Reading a minibinder interface on ATP synthase subunit delta

How does a small helical protein cover a greasy surface that is ringed with charges? That is the problem posed by this site on ATP synthase subunit delta from the Parcubacteria group (the sequence may be just one domain of the protein). Its helices display isoleucine, leucine and valine among lysines and acidic residues. A binder has to fit the nonpolar side chains while leaving nearby charges either paired or in water.

The structures and binding effects described here are computed rather than measured, so experiments could tell a different story.

The target sequence: MAKISINNISNAIYESIKDKNGNDLDLAIKNIVEFLKNKNLLSKKEDILKKLEEIKDKEEGIIKMKVYTRDKLGDKEEKELEKYIKEKYRAKDIQIEKLEEKNILGGIRIEIGDEIIDLTLKNKLHQLQNYLITN

The starting design, an 83-residue minibinder: SEEIQKRIDALVEKIMKMYKDAGGKLSSKDQAQVPILIFKLLLDIVDENPDDDDEDTYKLFEEVIADIRRKLNAKIKAFRAQQ

Modelled complex:
């Protein structure tokens, strides 16, 4: 059995429906659902739907991120972070979910999709420790 | 059936909320969201009825989509008449 990529299928589905309306859209949706049924991919529907939402957000230039801090992220710090991420990813809009995590000694941890930006003090100390051990 | 009609009504109300919150004109982002929501509903229906043959499935899709379009058109017309 050929390996089927959820990412590739989801991109094809999105391109097939995004600019269609009326009967063209109806036909496209029917063909896509039949394809998924015939390939036994209905069990992957939640993964496909999640990926479709991510593709839509990416096309609109929207970055959704989770920000983990030990203490509440202040408004000024939030705006500075938003500006940094917006420039780094060339985004049009940033949506921030703020989460408190008491195990963070200092700094912040940022999750964007599957990518992690770990600027915590714990991670920086770990990197320094590894450097000292290998040298 | 009655369960499918409840799902259609819920979807229609969700789309109408998006339309009203946007002041009667959907952004390009929200325009792309509508087909995805319709797709999700049809996927859920197929997943819940795995033994239905393709002809019955196609007929149901046509009925569901027609119901969605009819209800949305009526609600959009009512909203515009109140402007």
């Amino acid at each position: 059995m050929a390996k089927i990529s959820i990412n590739n299928i989801s991109n094809a589905i999105y391109e097939s429906i995004k600019d269609k309306n009326g009967n063209d859209l109806d036909l496209a949706i029917k063909n896509i659902v039949e394809f998924l049924k015939n390939k036994n991919l209905l069990s992957k529907k939640e993964d496909i739907l999640k990926k479709l939402e991510e593709i839509k957000d990416k096309e609109e230039g929207i970055i959704k991120m989770k920000v983990y801090t030990r203490d509440k992220l202040g408004d000024k710090e939030e705006k500075e972070l938003e500006k940094y991420i917006k420039e780094k990813y060339r985004a049009k809009d940033i949506q921030i979910e703020k989460l408190e995590e008491k195990n963070i000694l200092g700094g912040i941890r940022i999750e964007i999709g599957d990518e992690i930006i770990d600027l915590t003090l714990k991670n920086k100390l770990h990197q320094l420790q590894n450097y000292l051990i290998t040298n | 059936s009655e369960e499918i009609q409840k799902r259609i009504d819920a979807l229609v109300e969700k789309i109408m909320k998006m339309y009203k919150d946007a002041g009667g004109k959907l952004s390009s982002k929200d325009q792309a969201q509508v087909p995805i929501l319709i797709f999700k509903l049809l996927l859920d229906i197929v997943d819940e009825n795995p033994d239905d043959d393709d002809e019955d499935t196609y007929k149901l899709f046509e009925e569901v989509i027609a119901d969605i379009r009819r209800k949305l058109n009526a609600k959009i017309k009512a909203f515009r008449a109140q402007q």

The binder meets the target mainly through its second and third helices. Each trial makes one mutation in the template, meaning the best design so far, and is judged against it.

Trial 1. What happens when V46R puts a long, charged side chain on the binder's second helix? Result: The mutation is predicted to be strongly deleterious. In the template, V46 rests against target V33, K37 and L42, whereas the arginine variant cannot be placed on the target with confidence. A plausible reading is that arginine is too large for this spot and brings positive charge too near target K37.

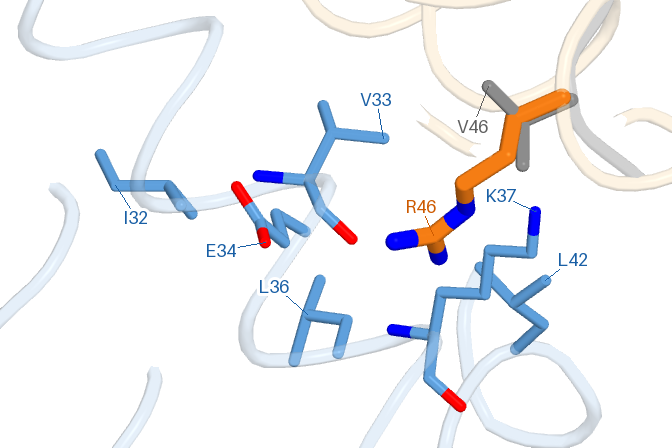
V46R is laid onto the template's pose near target V33, K37 and L42, with the old side chain in gray, the new one in orange and target residues in blue. Here and below, any dashes link polar atoms that lie close in one sampled model; the text goes by what most predictions agree on, which may be fewer bonds.

Trial 2. How does the second helix respond to A32M, which lengthens a small nonpolar side chain? Result: This change is predicted to be beneficial. Alanine reaches only target K56, while methionine keeps that contact and extends to target Y14, I17 and K18. The flexible chain probably covers surface that alanine leaves open. That seems to outweigh the loss of binder P35's contact with target I17 and of binder D52's backbone hydrogen bond to target K37. A32M joins the template.

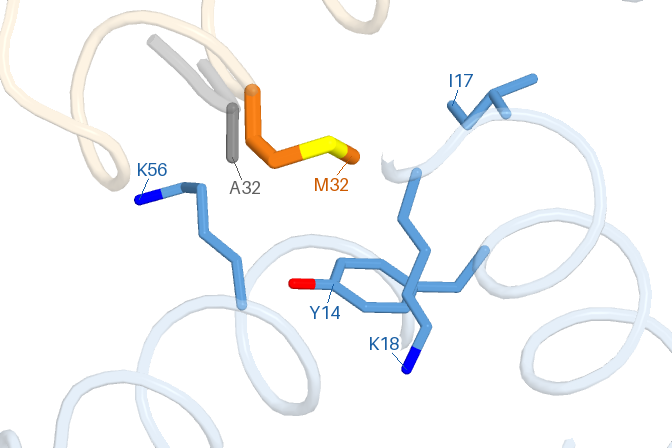
A32M is shown with target Y14, I17, K18 and K56.

Trial 3. What does reversing a charge on the third helix with R69E do? Result: The predicted effect is strongly deleterious. Binder R69 forms a salt bridge with target D26 and lies against target G22, hydrogen bonding to its backbone. With glutamate, no reliable binding pose emerges. A carboxylate cannot donate that hydrogen bond and would be expected to repel the target's aspartate.

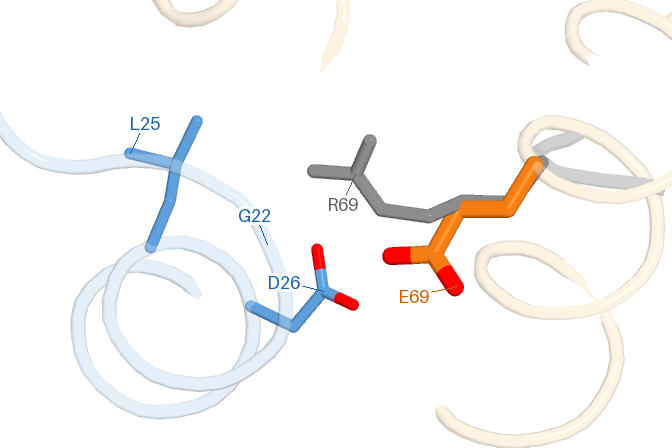
R69E is shown beside target G22, L25 and D26.

Trial 4. In the middle of the second helix, what follows from trading an aromatic ring for a branched chain with F39L? Result: Leucine is predicted to be beneficial. Binder F39 touches target I13, I29, I32, V33, L36, L49 and L52, and leucine retains only I32 and L49. Elsewhere, binder P35 regains target I17, binder K40 forms a salt bridge with target E46, and binder L43 reaches target L36, although binder K29 loses target I62. The smaller residue may let the whole helix settle more comfortably, so a long list of neighbors need not mean a good fit. F39L is carried forward.

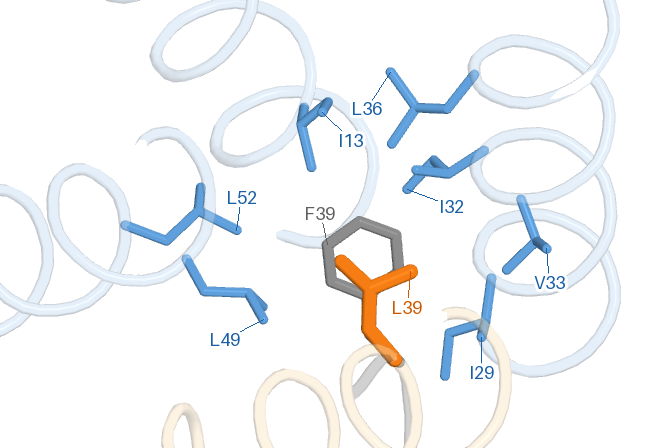
F39L is shown among target I13, I29, I32, V33, L36, L49 and L52.

Trial 5. Does shortening the neighboring residue by one carbon, with I38V, matter? Result: The mutation is predicted to be neutral. Both side chains lean on target I29, and binder K29 recovers its contact with target I62. Valine appears long enough for the job but offers no advantage, so the template keeps I38.

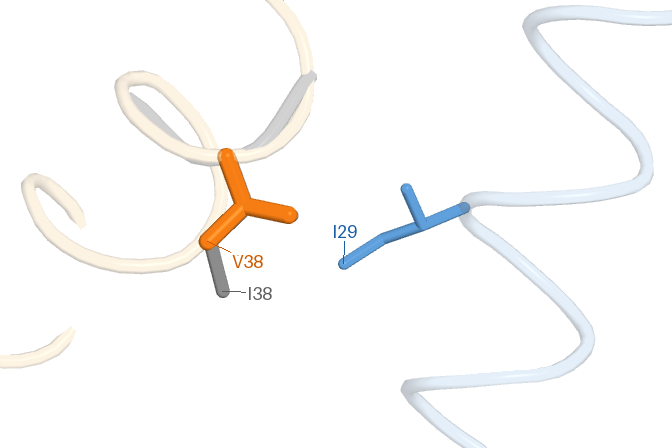
I38V is shown next to target I29.

Trial 6. What if R69G removes the arginine side chain altogether? Result: Glycine is predicted to be strongly deleterious. In the current template, R69 lies against target G22 and D26 and pairs with the latter's charge. Glycine makes no lasting contact with the target. Since it adds no repelling charge, losing arginine's interactions is a likely cause, though glycine may also loosen the helix.

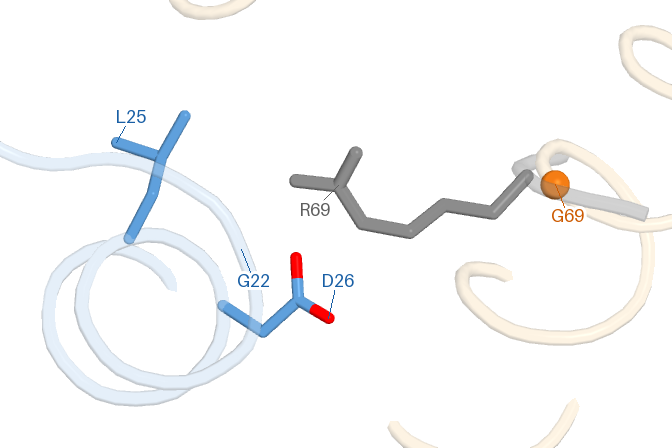
R69G is shown with target G22, L25 and D26.

Trial 7. How does Q33Y fare, placing an aromatic ring early in the second helix? Result: It is predicted to be deleterious. Binder Q33 hydrogen bonds to target E53 and K56, while tyrosine touches the same residues without those bonds. Binder D30 also ends up near the like charge of target E60. Simple surface contact seems a poor substitute for polar pairing on this charged patch.

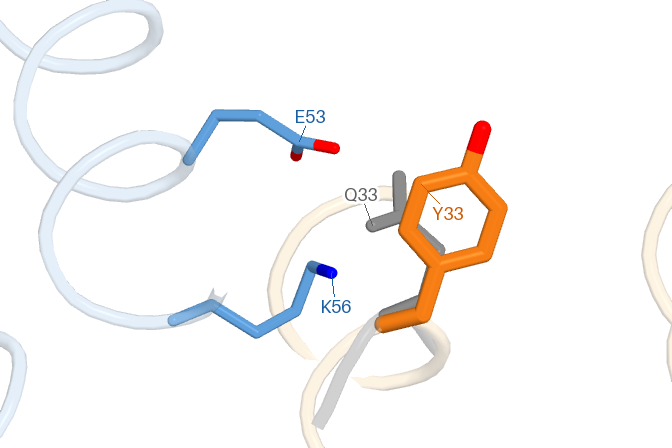
Q33Y is shown facing target E53 and K56.

Trial 8. What about Q33E, which keeps glutamine's shape but adds a negative charge? Result: Here the prediction is neutral. Glutamate lies against target K56 and forms a salt bridge with it, but also sits close to the negative target E53. The attraction and repulsion may roughly cancel. The template retains Q33, whose amide can both donate and accept hydrogen bonds.

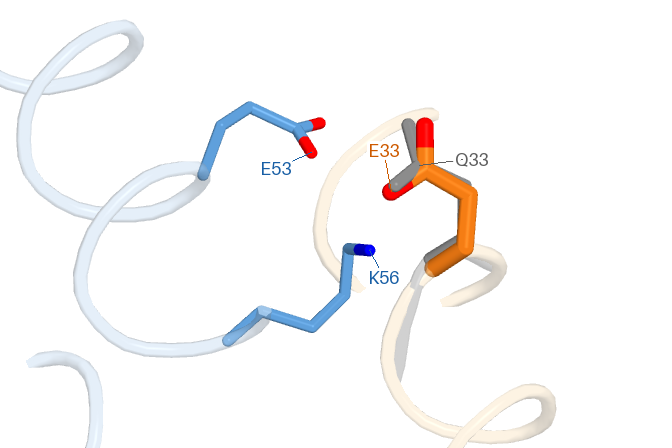
Q33E is shown with target E53 and K56.

Trial 9. What comes of D30R, a charge reversal near the start of the second helix? Result: The swap is predicted to be neutral. Binder D30 only grazes target E60. The arginine variant makes a backbone hydrogen bond with that residue, while binder P35 loses touch with target I17. This peripheral position appears to accept either charge, and D30 stays.

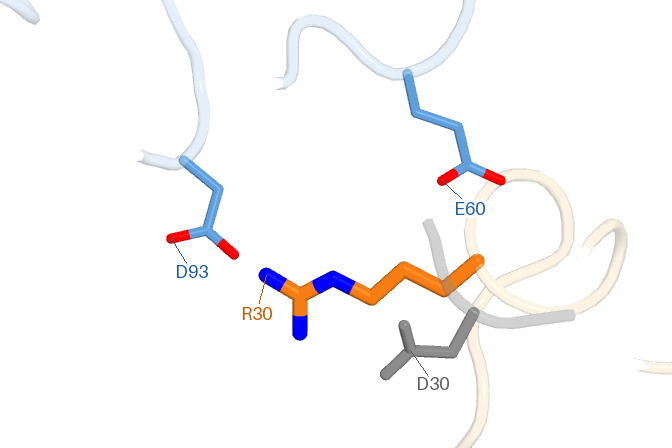
D30R is shown with target E60 and D93.

Trial 10. How does the third helix take D54T, which replaces an acid with a small, uncharged residue? Result: Threonine is predicted to be neutral. Binder D54 forms a salt bridge with target K37, and threonine has no steady partner on the target. Water competes well for charges at a protein surface, which may be why this pair is dispensable. The template is unchanged.

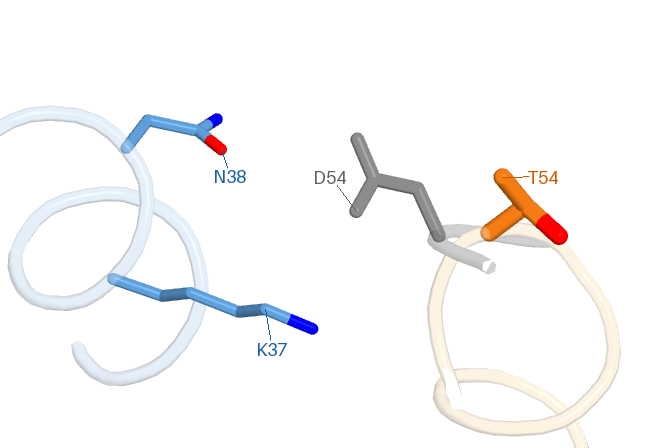
D54T is shown near target K37 and N38.

Trial 11. What is the effect of R69L, which puts a nonpolar, helix-friendly residue in place of arginine? Result: This mutation is predicted to be strongly deleterious. The template's arginine contacts target G22 and forms its salt bridge with target D26, but the leucine variant has no dependable pose. Leucine suits helices, so helix stability alone is unlikely to explain this position. Glutamate, glycine and leucine all lack arginine's long reach and positive charge, which is the simpler explanation.

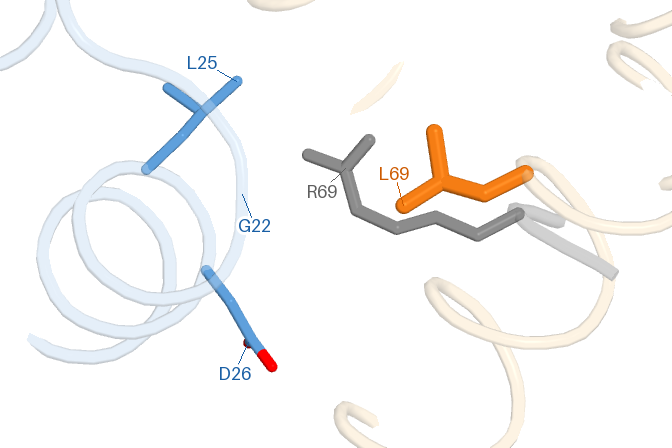
R69L is shown alongside target G22, L25 and D26.

Trial 12. What does a larger nonpolar residue, introduced by L42F, do on the second helix? Result: The predicted outcome is neutral. Binder L42 sits against target V33, whereas phenylalanine only brushes target I29 and V33. Binder K29 regains target I62 and binder D52 regains its backbone hydrogen bond to target K37, but binder P35 loses target I17. The extra bulk seems to shuffle contacts for no net gain, so L42 remains.

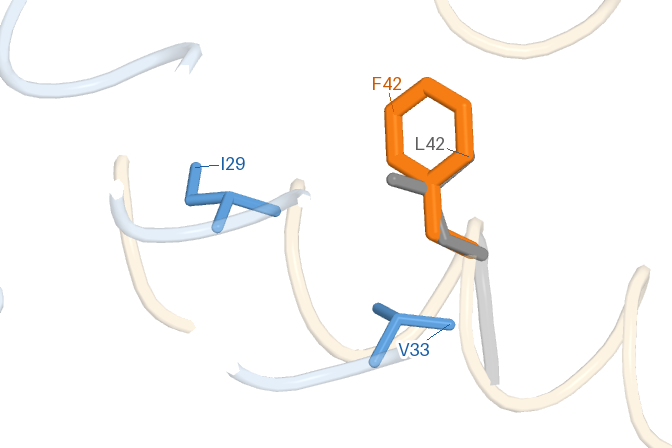
L42F is shown with target I29 and V33.

Trial 13. How does F61I, an aromatic-to-aliphatic swap on the third helix, turn out? Result: Isoleucine is predicted to be beneficial. Both residues contact target K30 and V33, so the differences lie elsewhere. Binder L39 and I65 now reach target I29 and binder D47 meets target L42, while binder V46 loses target V33. Removing the ring may allow both helices to seat more closely. F61I enters the template.

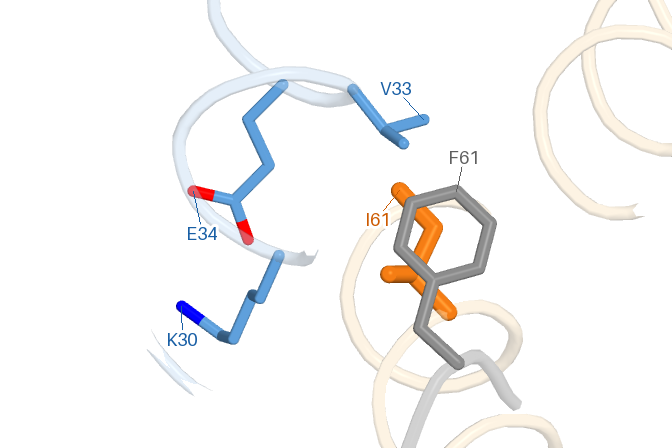
F61I is shown against target K30, V33 and E34.

Trial 14. What happens when I61Y gives that same position a ring with a hydroxyl group? Result: The change is predicted to be strongly deleterious. Tyrosine still touches target K30 and V33, but binder L39 and I65 lose target I29, and binder Y58 loses a hydrogen bond to target N38. In exchange, binder L39 meets target L49, and hydrogen bonds form from binder T57 to target K37 and from binder R69 to the backbone of target G22. These mixed changes do not explain the size of the drop. Still, both aromatic residues rank below isoleucine here, which suggests limited room.

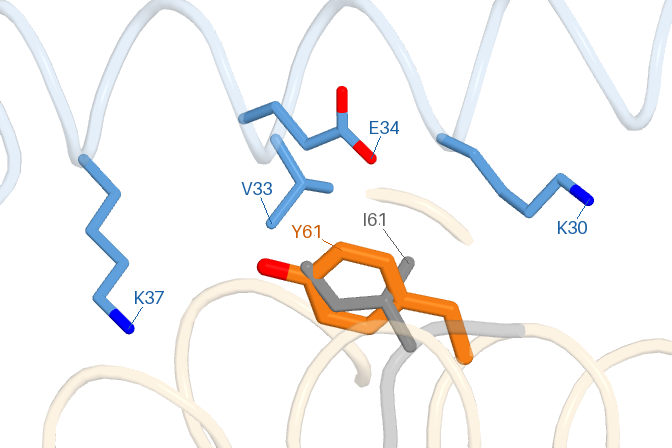
I61Y is shown with target K30, V33, E34 and K37.

Trial 15. One helical turn away, what does Y58K do by replacing a ring with a flexible, positive chain? Result: Lysine is predicted to be neutral. Binder Y58 rests on target E34 and hydrogen bonds to target N38, while lysine lies along target K30 instead. Binder S28 gains a hydrogen bond to target E60, and binder L39 and V46 pick up target L49 and V33, respectively. Binder L39 and I65 again lose target I29, so that loss is apparently not always costly. The template keeps Y58.

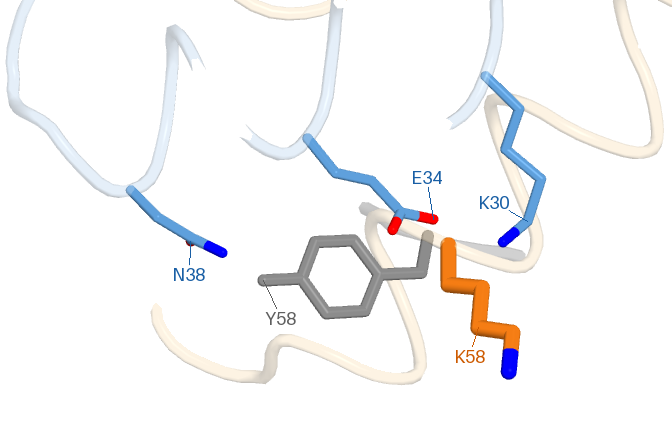
Y58K is shown near target K30, E34 and N38.

Trial 16. What is the effect of I36M, which exchanges a branched side chain for an unbranched one on the second helix? Result: Methionine is predicted to be deleterious. It keeps isoleucine's contacts with target L52 and K56 and adds target E53. However, binder Q33 loses its hydrogen bond to that glutamate, and binder L39 and I65 lose target I29. The longer chain may intrude on its neighbor's polar pairing, and I36 is retained.

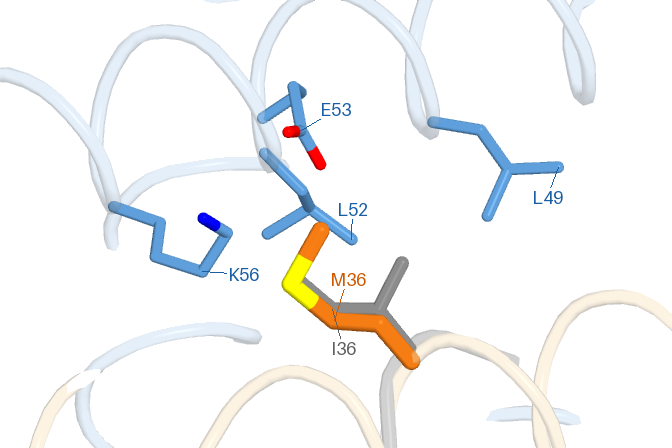
I36M is shown among target L49, L52, E53 and K56.

The best design of the series combines A32M, F39L and F61I. It is predicted to be far better than the starting design, and its interface is modelled with confidence.

Its sequence: SEEIQKRIDALVEKIMKMYKDAGGKLSSKDQMQVPILILKLLLDIVDENPDDDDEDTYKLIEEVIADIRRKLNAKIKAFRAQQ

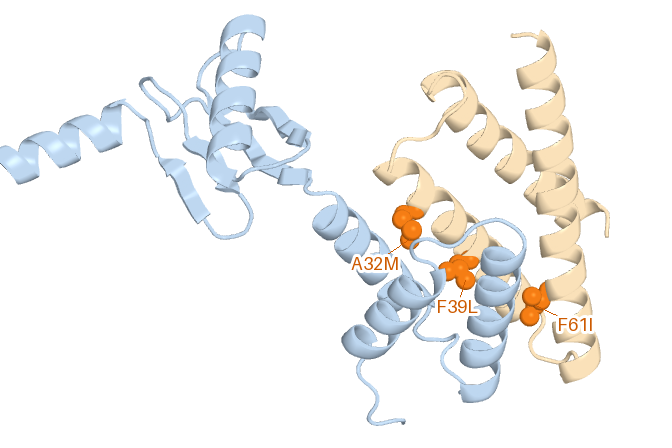
The final complex has the target in pale blue and the binder in pale orange, with the side chains changed by A32M, F39L and F61I as orange spheres.

What does this target want from a binder? The predictions favor an aliphatic center in which fit counts for more than bulk. Binder L39 sits against target I29 and I32, binder I61 against target K30 and V33, and binder I36 against target L52 and K56, with binder P35, I38, L42, L43 and I65 completing the nonpolar face. Extra length is favored at binder position 32, where methionine reaches target Y14, I17 and K18.

Around that center, the predictions favor arginine at binder position 69, facing target D26, and glutamine or glutamate at position 33, facing target K56. Binder positions 30, 38, 42, 54 and 58 tolerate the substitutions tried. The choices to avoid in the binder are aromatic rings at 33, 39 and 61, methionine at 36, arginine in place of the compact V46, and giving up R69.